# Mutating a minibinder against a bacterial phosphatidylethanolamine-binding protein

The target was a bacterial phosphatidylethanolamine-binding protein, and the binder was a 73-residue miniprotein.

Target sequence: MLNRTSIHPEHAMELRSPAFEPGGAVPQRHTGDGADASVPLSWSDAPAGTAEFALIVDDPDAPTDEPWVHWVVYGLPEDTRELPEGIPRGESPAPLRGAFQGVNSFSDDRIGYRGPAPPRGHGPHHYRFTLYALRRRLDLPPGVTKEELVDAMNGLVLDTARLTGVYER

Starting binder: QTPEEIEEGLAILRAELAPKMAAEGYSQKELDMFIDAMRQVRLAMAKGKKADLPPEMKKLYDRVLKMFPGVFH

A model of the two together, with the target as the first chain:
């Protein structure tokens, strides 16, 4: 008879990219200076009971009142453990397997990924890739804002993981 | 960043931004106001504070940041 006890008072989901090390430089291919292709991602150690993943990419160093939103993804199936690079813009492109993209803060091409393009001469900006594991699936249309996604996730987050990339011009 | 480093960065920004703003119909005065706003924001950020921009300057500031996202974000 196995004795069931919790030996993980804190469970740490881990988010990584094959394109850069944590705290390292985002390759130009994934920025506004290159192809502006979305960053490839992988993660591990998602908690038991995960029903959906969501991802928010933002820049807290932007000279704006709130962090500048670069990417919003939600509705990722519970068996998802990676995203390929270069996910097309639009509400629900095929690589997302039925998941949705929300709006970024840019004025054009607002649904999907827009890469780093920090002001020249202002030093490095830190781009935060935050992955959320959710205990239930969300009931959201495509094209929501970061704020709408965060409100919908309230009370549902089992764990988070963060990866930070750096870019400067 | 020191105030000197901020001024150097603003000079670089102005050089890139001026032809783009002119192409979109912004005046020289609007460019000057935007650069002044960015200076105030960067000086405040260097001190861990938030700039308190006059409403008209704030509106221009926010509009320009969104108009040229490939310059600022």
């Amino acid at each position: 008879m196995l004795n069931r006890t919790s030996i993980h008072p804190e469970h740490a989901m881990e988010l990584r990219s094959p394109a850069f090390e944590p705290g390292g430089a985002v390759p130009q291919r994934h920025t506004g200076d290159g192809a502006d292709a979305s960053v490839p991602l992988s993660w591990s150690d998602a908690p038991a009971g995960t029903a959906e993943f969501a991802l928010i990419v933002d820049d807290p160093d932007a000279p704006t009142d709130e962090p500048w939103v670069h990417w919003v993804v939600y509705g990722l199936p519970e068996d998802t453990r990676e995203l390929p690079e270069g996910i097309p813009r639009g509400e629900s492109p095929a690589p997302l397997r039925g998941a949705f993209q929300g709006v970024n803060s840019f004025s054009d091409d607002r649904i999907g990924y827009r890469g780093p393009a920090p002001p020249r001469g202002h030093g490095p900006h830190h781009y935060r890739f935050t992955l959320y594991a959710l205990r239930r699936r969300l009931d959201l249309p495509p094209g929501v804002t970061k704020e709408e996604l965060v409100d919908a996730m309230n009370g549902l987050v089992l764990d988070t993981a963060r990866l930070t990339g750096v870019y400067e011009r | 960043q020191t105030p000197e480093e901020i001024e150097e960065g603003l000079a670089i920004l102005r050089a890139e931004l001026a032809p783009k703003m002119a192409a979109e119909g912004y005046s020289q005065k609007e460019l000057d106001m935007f650069i002044d706003a960015m200076r105030q924001v960067r000086l405040a950020m260097a001190k861990g504070k938030k700039a308190d921009l006059p409403p008209e300057m704030k509106k221009l500031y926010d509009r320009v940041l969104k108009m040229f996202p490939g310059v600022f974000h």

The target site consisted of loops around Pro63, Phe106 and Arg120, together with strand residues including Trp68, His70 and Tyr127. All structures and binding outcomes were computed, and none was measured. A script chose the binder mutations, building each mutant on the parent sequence, the best design up to that point.

## 1. Position 69

With phenylalanine in place of Pro69, the binder was predicted to bind far more weakly than the parent sequence. This loop proline had rested against target Phe106, and the mutant found no reliable pose. Proline's rigidity may have shaped the loop.

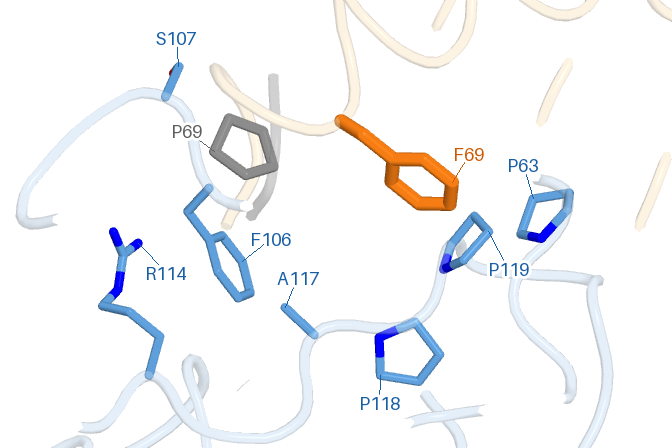
Phenylalanine in place of Pro69 near target Phe106 and Ser107, with the old side chain gray, the new one orange and target residues blue. Dashes in these pictures mark polar contacts in a single prediction; the text follows the consensus of the predictions, so the two can differ.

## 2. Position 58

Proline in place of Lys58 was expected to lower affinity sharply. The lysine, in helix 3, had formed a salt bridge with target Asp65. Proline removed that charge and probably strained the helix, and no dependable complex emerged.

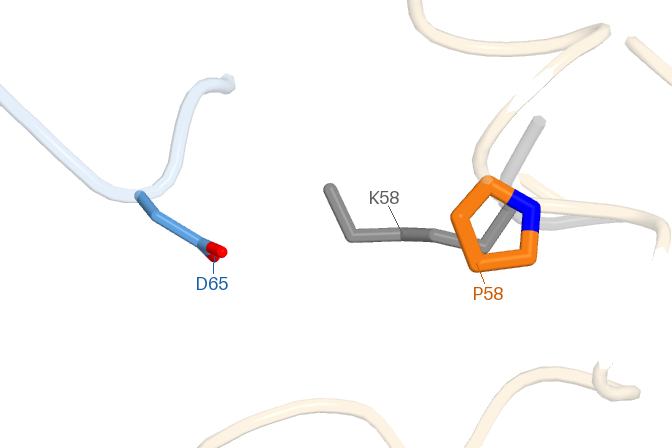
Proline in place of Lys58, with target Asp65.

## 3. Position 71

Phenylalanine in place of Val71 left predicted binding about unchanged, so the parent sequence stayed. Both side chains only grazed the target near Ala117 and Arg169. Gains elsewhere, including a salt bridge from binder Lys50 to target Glu66, may have offset lost packing on target Trp68 and Phe106.

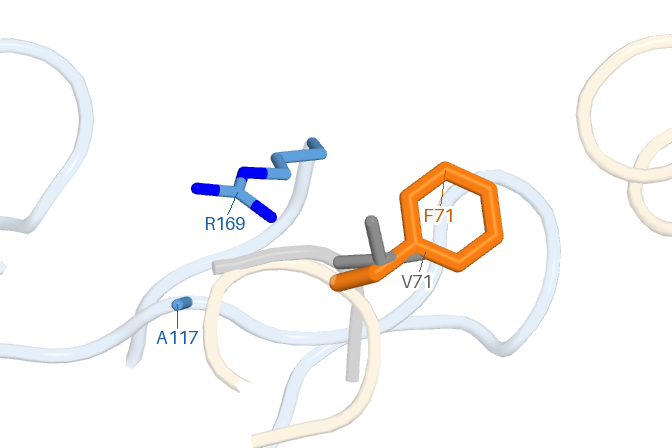
Phenylalanine in place of Val71, with target Ala117 and Arg169.

## 4. Positions 13, 16 and 72

The mutant with tryptophan in place of Leu13, leucine in place of Glu16 and threonine in place of Phe72 seemed, in the model, to bind far less strongly. Its pose was uncertain. Leu13 had brushed target His122, Glu16 had paired with target Arg120, and Phe72 had hydrogen-bonded to target Ala117 through the backbone. No single mutation could be blamed.

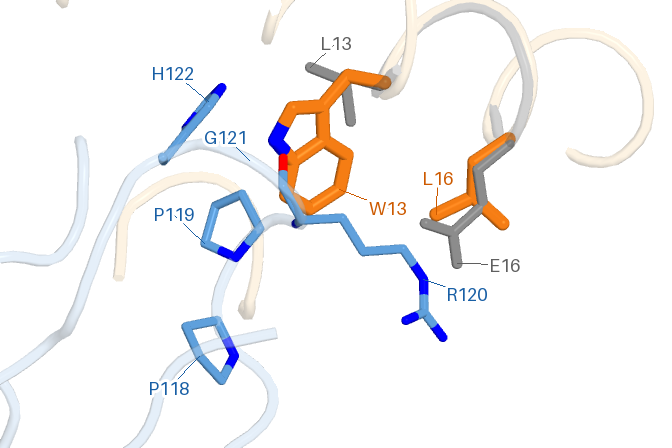
Tryptophan in place of Leu13 and leucine in place of Glu16, laid onto the earlier pose beside target Arg120 and His122.

## 5. Positions 10, 70 and 73

With phenylalanine in place of Leu10, aspartate in place of Gly70 and isoleucine in place of His73, the modelled binder held the target more tightly and became the parent sequence. Phe10, in helix 1, just reached target His122. Asp70 added a salt bridge to target Arg114 while keeping the backbone hydrogen bond to target Arg169. Ile73 packed on target Trp68, Phe106 and now His70, although its backbone no longer bonded to His70. Charge pairing and a hydrophobic fit among aromatic rings were both plausible benefits, but this mutant could not separate them.

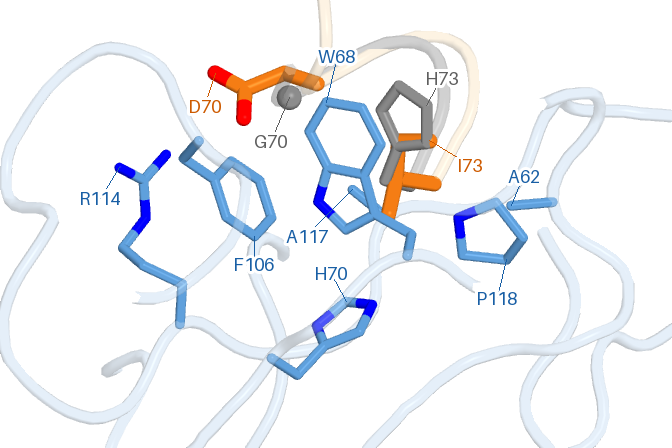
Isoleucine in place of His73 and aspartate in place of Gly70, with target Trp68, His70, Phe106 and Arg114.

## 6. Position 71

For tyrosine in place of Val71, the predicted binding outlook was strongly negative. Valine had only skimmed the target, yet the mutant could not be placed reliably. Since phenylalanine had been tolerated, the hydroxyl was a possible cause, though the parent sequence had also changed.

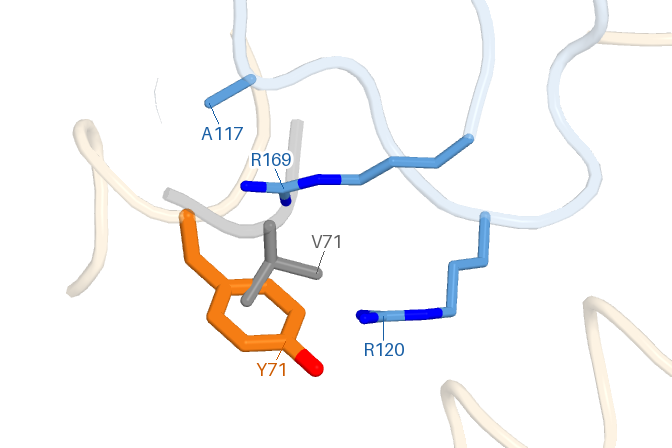
Tyrosine in place of Val71, with target Ala117, Arg120 and Arg169.

## 7. Position 72

Against the parent sequence, tryptophan in place of Phe72 was computed to bind much more weakly. The phenylalanine had lain loosely among target Pro63, Ala117 and Pro119. No convincing pose remained, perhaps because the larger ring did not fit.

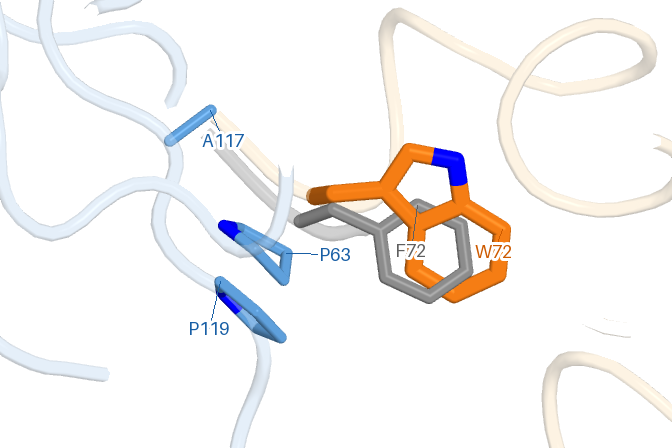
Tryptophan in place of Phe72, with target Pro63, Ala117 and Pro119.

## 8. Position 65

Isoleucine in place of Leu65 was expected to raise affinity and was carried forward. The leucine, in helix 3, had packed on target Pro63, whereas isoleucine only lightly touched target Pro63, Thr64 and Trp68. These contacts did not explain the gain.

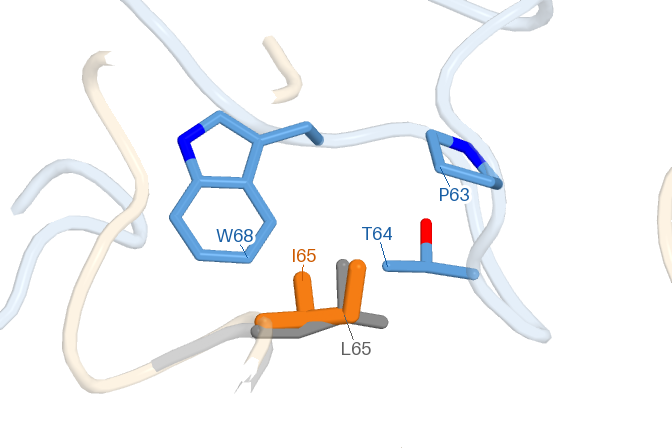
Isoleucine in place of Leu65, with target Pro63, Thr64 and Trp68.

## 9. Position 41

The mutant with histidine in place of Val41 seemed, by prediction, to bind far less strongly. This helix 2 position still packed on target Pro63, but neighboring contacts shifted and binder Lys50 lost its salt bridge to target Glu66. A bulkier, polar ring probably suited the nonpolar proline less well.

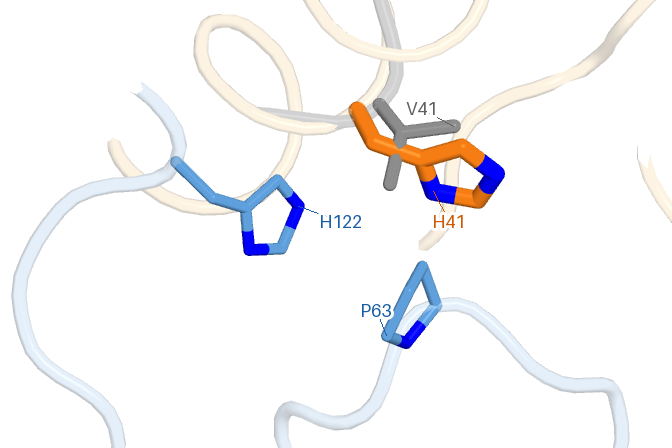
Histidine in place of Val41 near target Pro63 and His122, with the old binder laid onto the new pose.

## 10. Positions 50, 61 and 70

With proline in place of Lys50, methionine in place of Tyr61 and asparagine in place of Asp70, modelled binding was much looser, with no trustworthy pose. Lys50 and Asp70 had formed salt bridges with target Glu66 and Arg114, respectively. Tyr61 had packed on target Pro63 and hydrogen-bonded to its backbone. Both charges and the hydroxyl went together, so their separate costs stayed unknown.

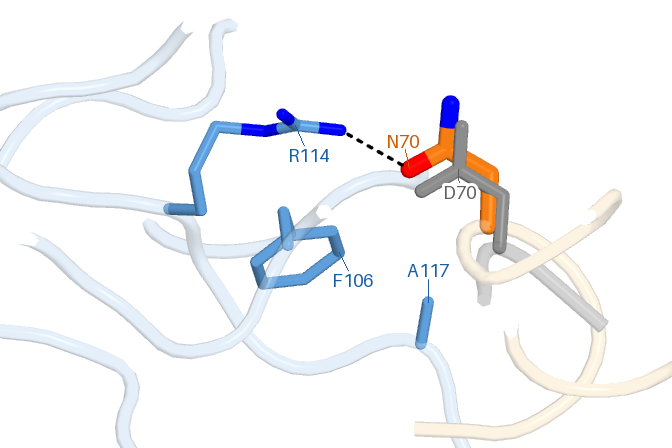
Asparagine in place of Asp70, with target Phe106, Arg114 and Ala117.

## 11. Position 38

For threonine in place of Met38, the computed outlook for binding was very poor. Methionine had reached from helix 2 to target Pro63, while threonine made no lasting target contact. It was probably too short.

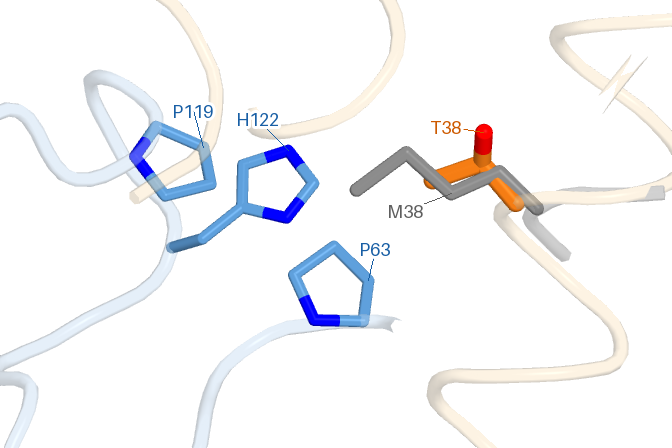
Threonine in place of Met38, with target Pro63, Pro119 and His122.

## 12. Position 10

Leucine in place of Phe10 gave far weaker predicted binding than the parent sequence. Either residue only brushed target His122, but binder Tyr61 stopped packing on target Pro63. This reversal isolated one mutation from mutant 5 and suggested that Phe10 helped, possibly by supporting the binder's shape.

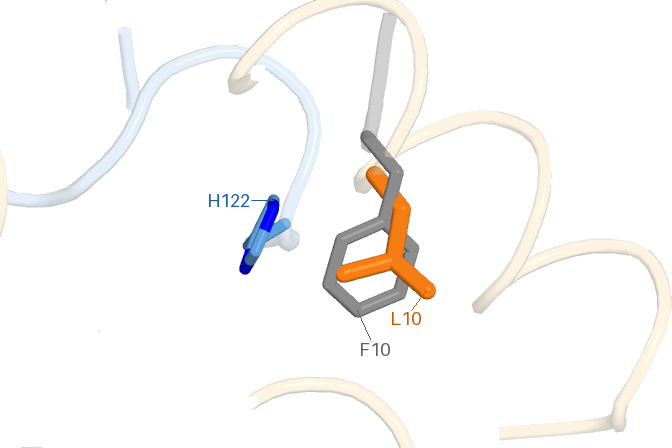
Leucine in place of Phe10, with target His122.

## 13. Position 58

Glutamate in place of Lys58 was expected to cut affinity heavily. The salt bridge to target Asp65 gave way to two neighboring negative charges, and binder Lys50 switched from target Glu66 to Asp65. Together with the proline mutant, this suggested that a positive charge mattered here.

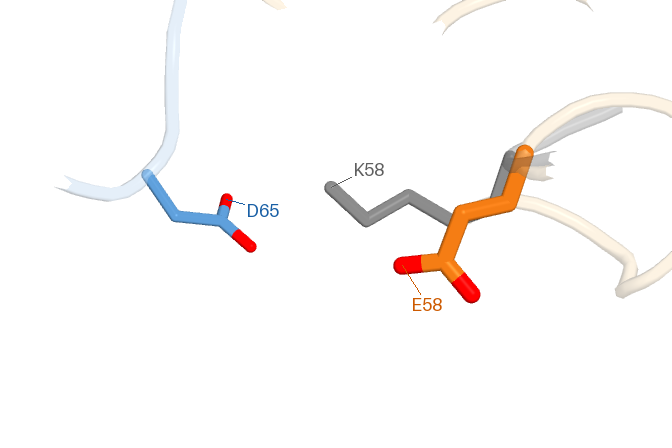
Glutamate in place of Lys58, with target Asp65.

## 14. Position 66

The model suggested that tyrosine in place of Lys66 bound far less strongly, and it gave no settled pose. Despite lying near the positive target Arg110, this helix 3 lysine had packed on target Trp68 and hydrogen-bonded with target Ser105 and Ser107. A stiff ring presumably could not copy its flexible reach.

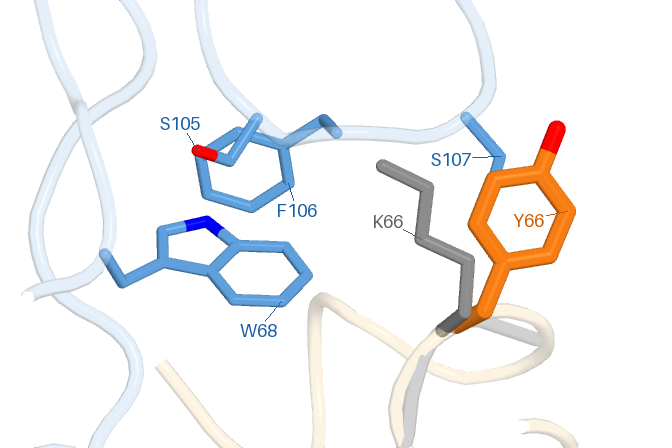
Tyrosine in place of Lys66, laid onto the earlier pose with target Trp68, Ser105, Phe106 and Ser107.

## 15. Position 9

With glutamine in place of Gly9, the binder was predicted to hold much less tightly. Glutamine gained packing and a hydrogen bond at target Gly121, but binder Ile12 lost target Arg120 and binder Lys50 lost target Glu66. The added side chain may have pushed helix 1 out of position.

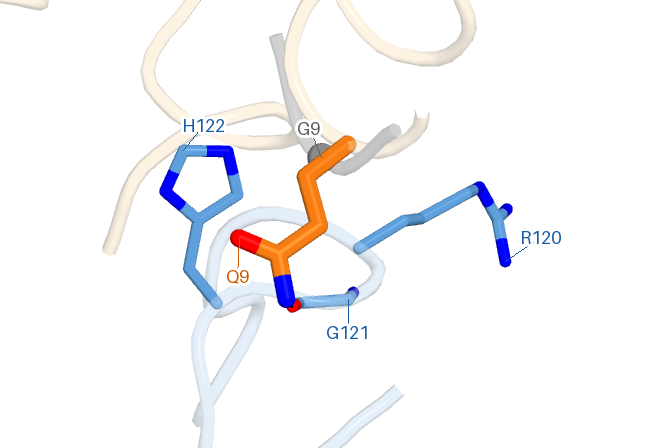
Glutamine in place of Gly9, with target Arg120, Gly121 and His122.

## 16. Positions 12, 69 and 72

For tyrosine in place of Ile12, valine in place of Pro69 and asparagine in place of Phe72, the predicted outlook was steeply negative. No credible pose was found. Ile12 had packed on target Arg120, Pro69 on target Trp68 and Phe106, and Phe72 had bonded to the backbone of target Ala117. The loss echoed earlier mutants at 69 and 72 without singling out either.

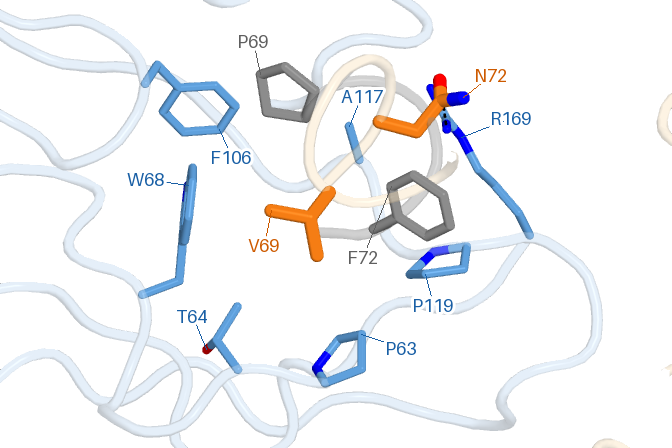
Asparagine in place of Phe72 and valine in place of Pro69, with target Pro63, Trp68, Phe106 and Ala117.

## 17. Position 45

Compared with the parent sequence, lysine in place of Met45 was computed to bind more strongly and was kept. The methionine, in helix 2, had packed on target Asp61 and Pro63. Lysine retained the Asp61 contact and hydrogen-bonded to the backbone of target Pro60, Ala62 and Thr64, whose carbonyls likely suited its amino group. Binder Phe72 also settled onto target Pro63, while binder Arg42 stopped packing on target His122.

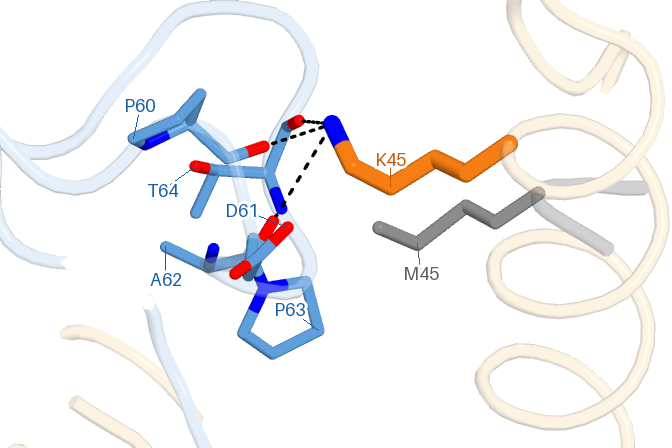
Lysine in place of Met45, with target Pro60, Asp61, Ala62, Pro63 and Thr64.

## What the target wanted from a binder

Mutant 17 was the best design, with a confidently modelled interface and far stronger predicted binding than the start. It carried Phe10, Lys45, Ile65, Asp70 and Ile73.

Final binder: QTPEEIEEGFAILRAELAPKMAAEGYSQKELDMFIDAMRQVRLAKAKGKKADLPPEMKKLYDRVIKMFPDVFI

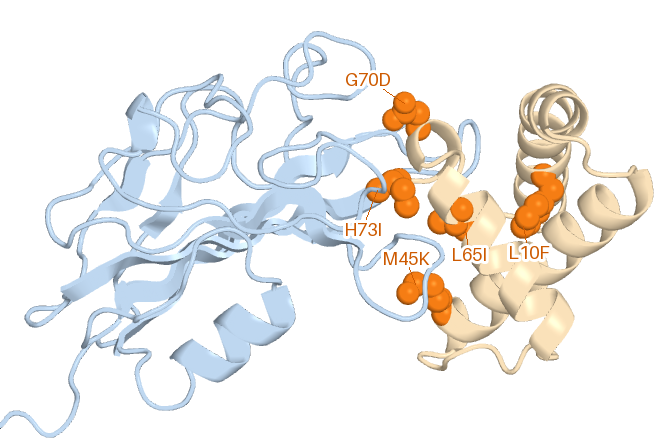
The final complex, with the target pale blue, the binder pale orange and side chains that differ from the start as orange spheres.

The predictions favored a nonpolar surround for target Pro63, supplied by binder Met38, Val41, Tyr61 and Phe72. Binder Ile65, Lys66, Pro69 and Ile73 covered target Trp68, while the binder's tail made backbone hydrogen bonds to target Ala117, Tyr127 and Arg169. In helix 1, Phe10 lay against target His122, and Ile12 and Glu16 met target Arg120.

They also favored binder lysines at 45, 50 and 58, facing the backbone and acidic side chains of the target's Pro60–Glu66 loop, and an aspartate at 70 opposite target Arg114. Of these, only 45 and 58 were tested alone.

In the binder, the predictions argued against added bulk at 9, 41 and 72, a short polar residue at 38, leucine at 10, proline or glutamate at 58, phenylalanine at 69, and tyrosine at 66 or 71.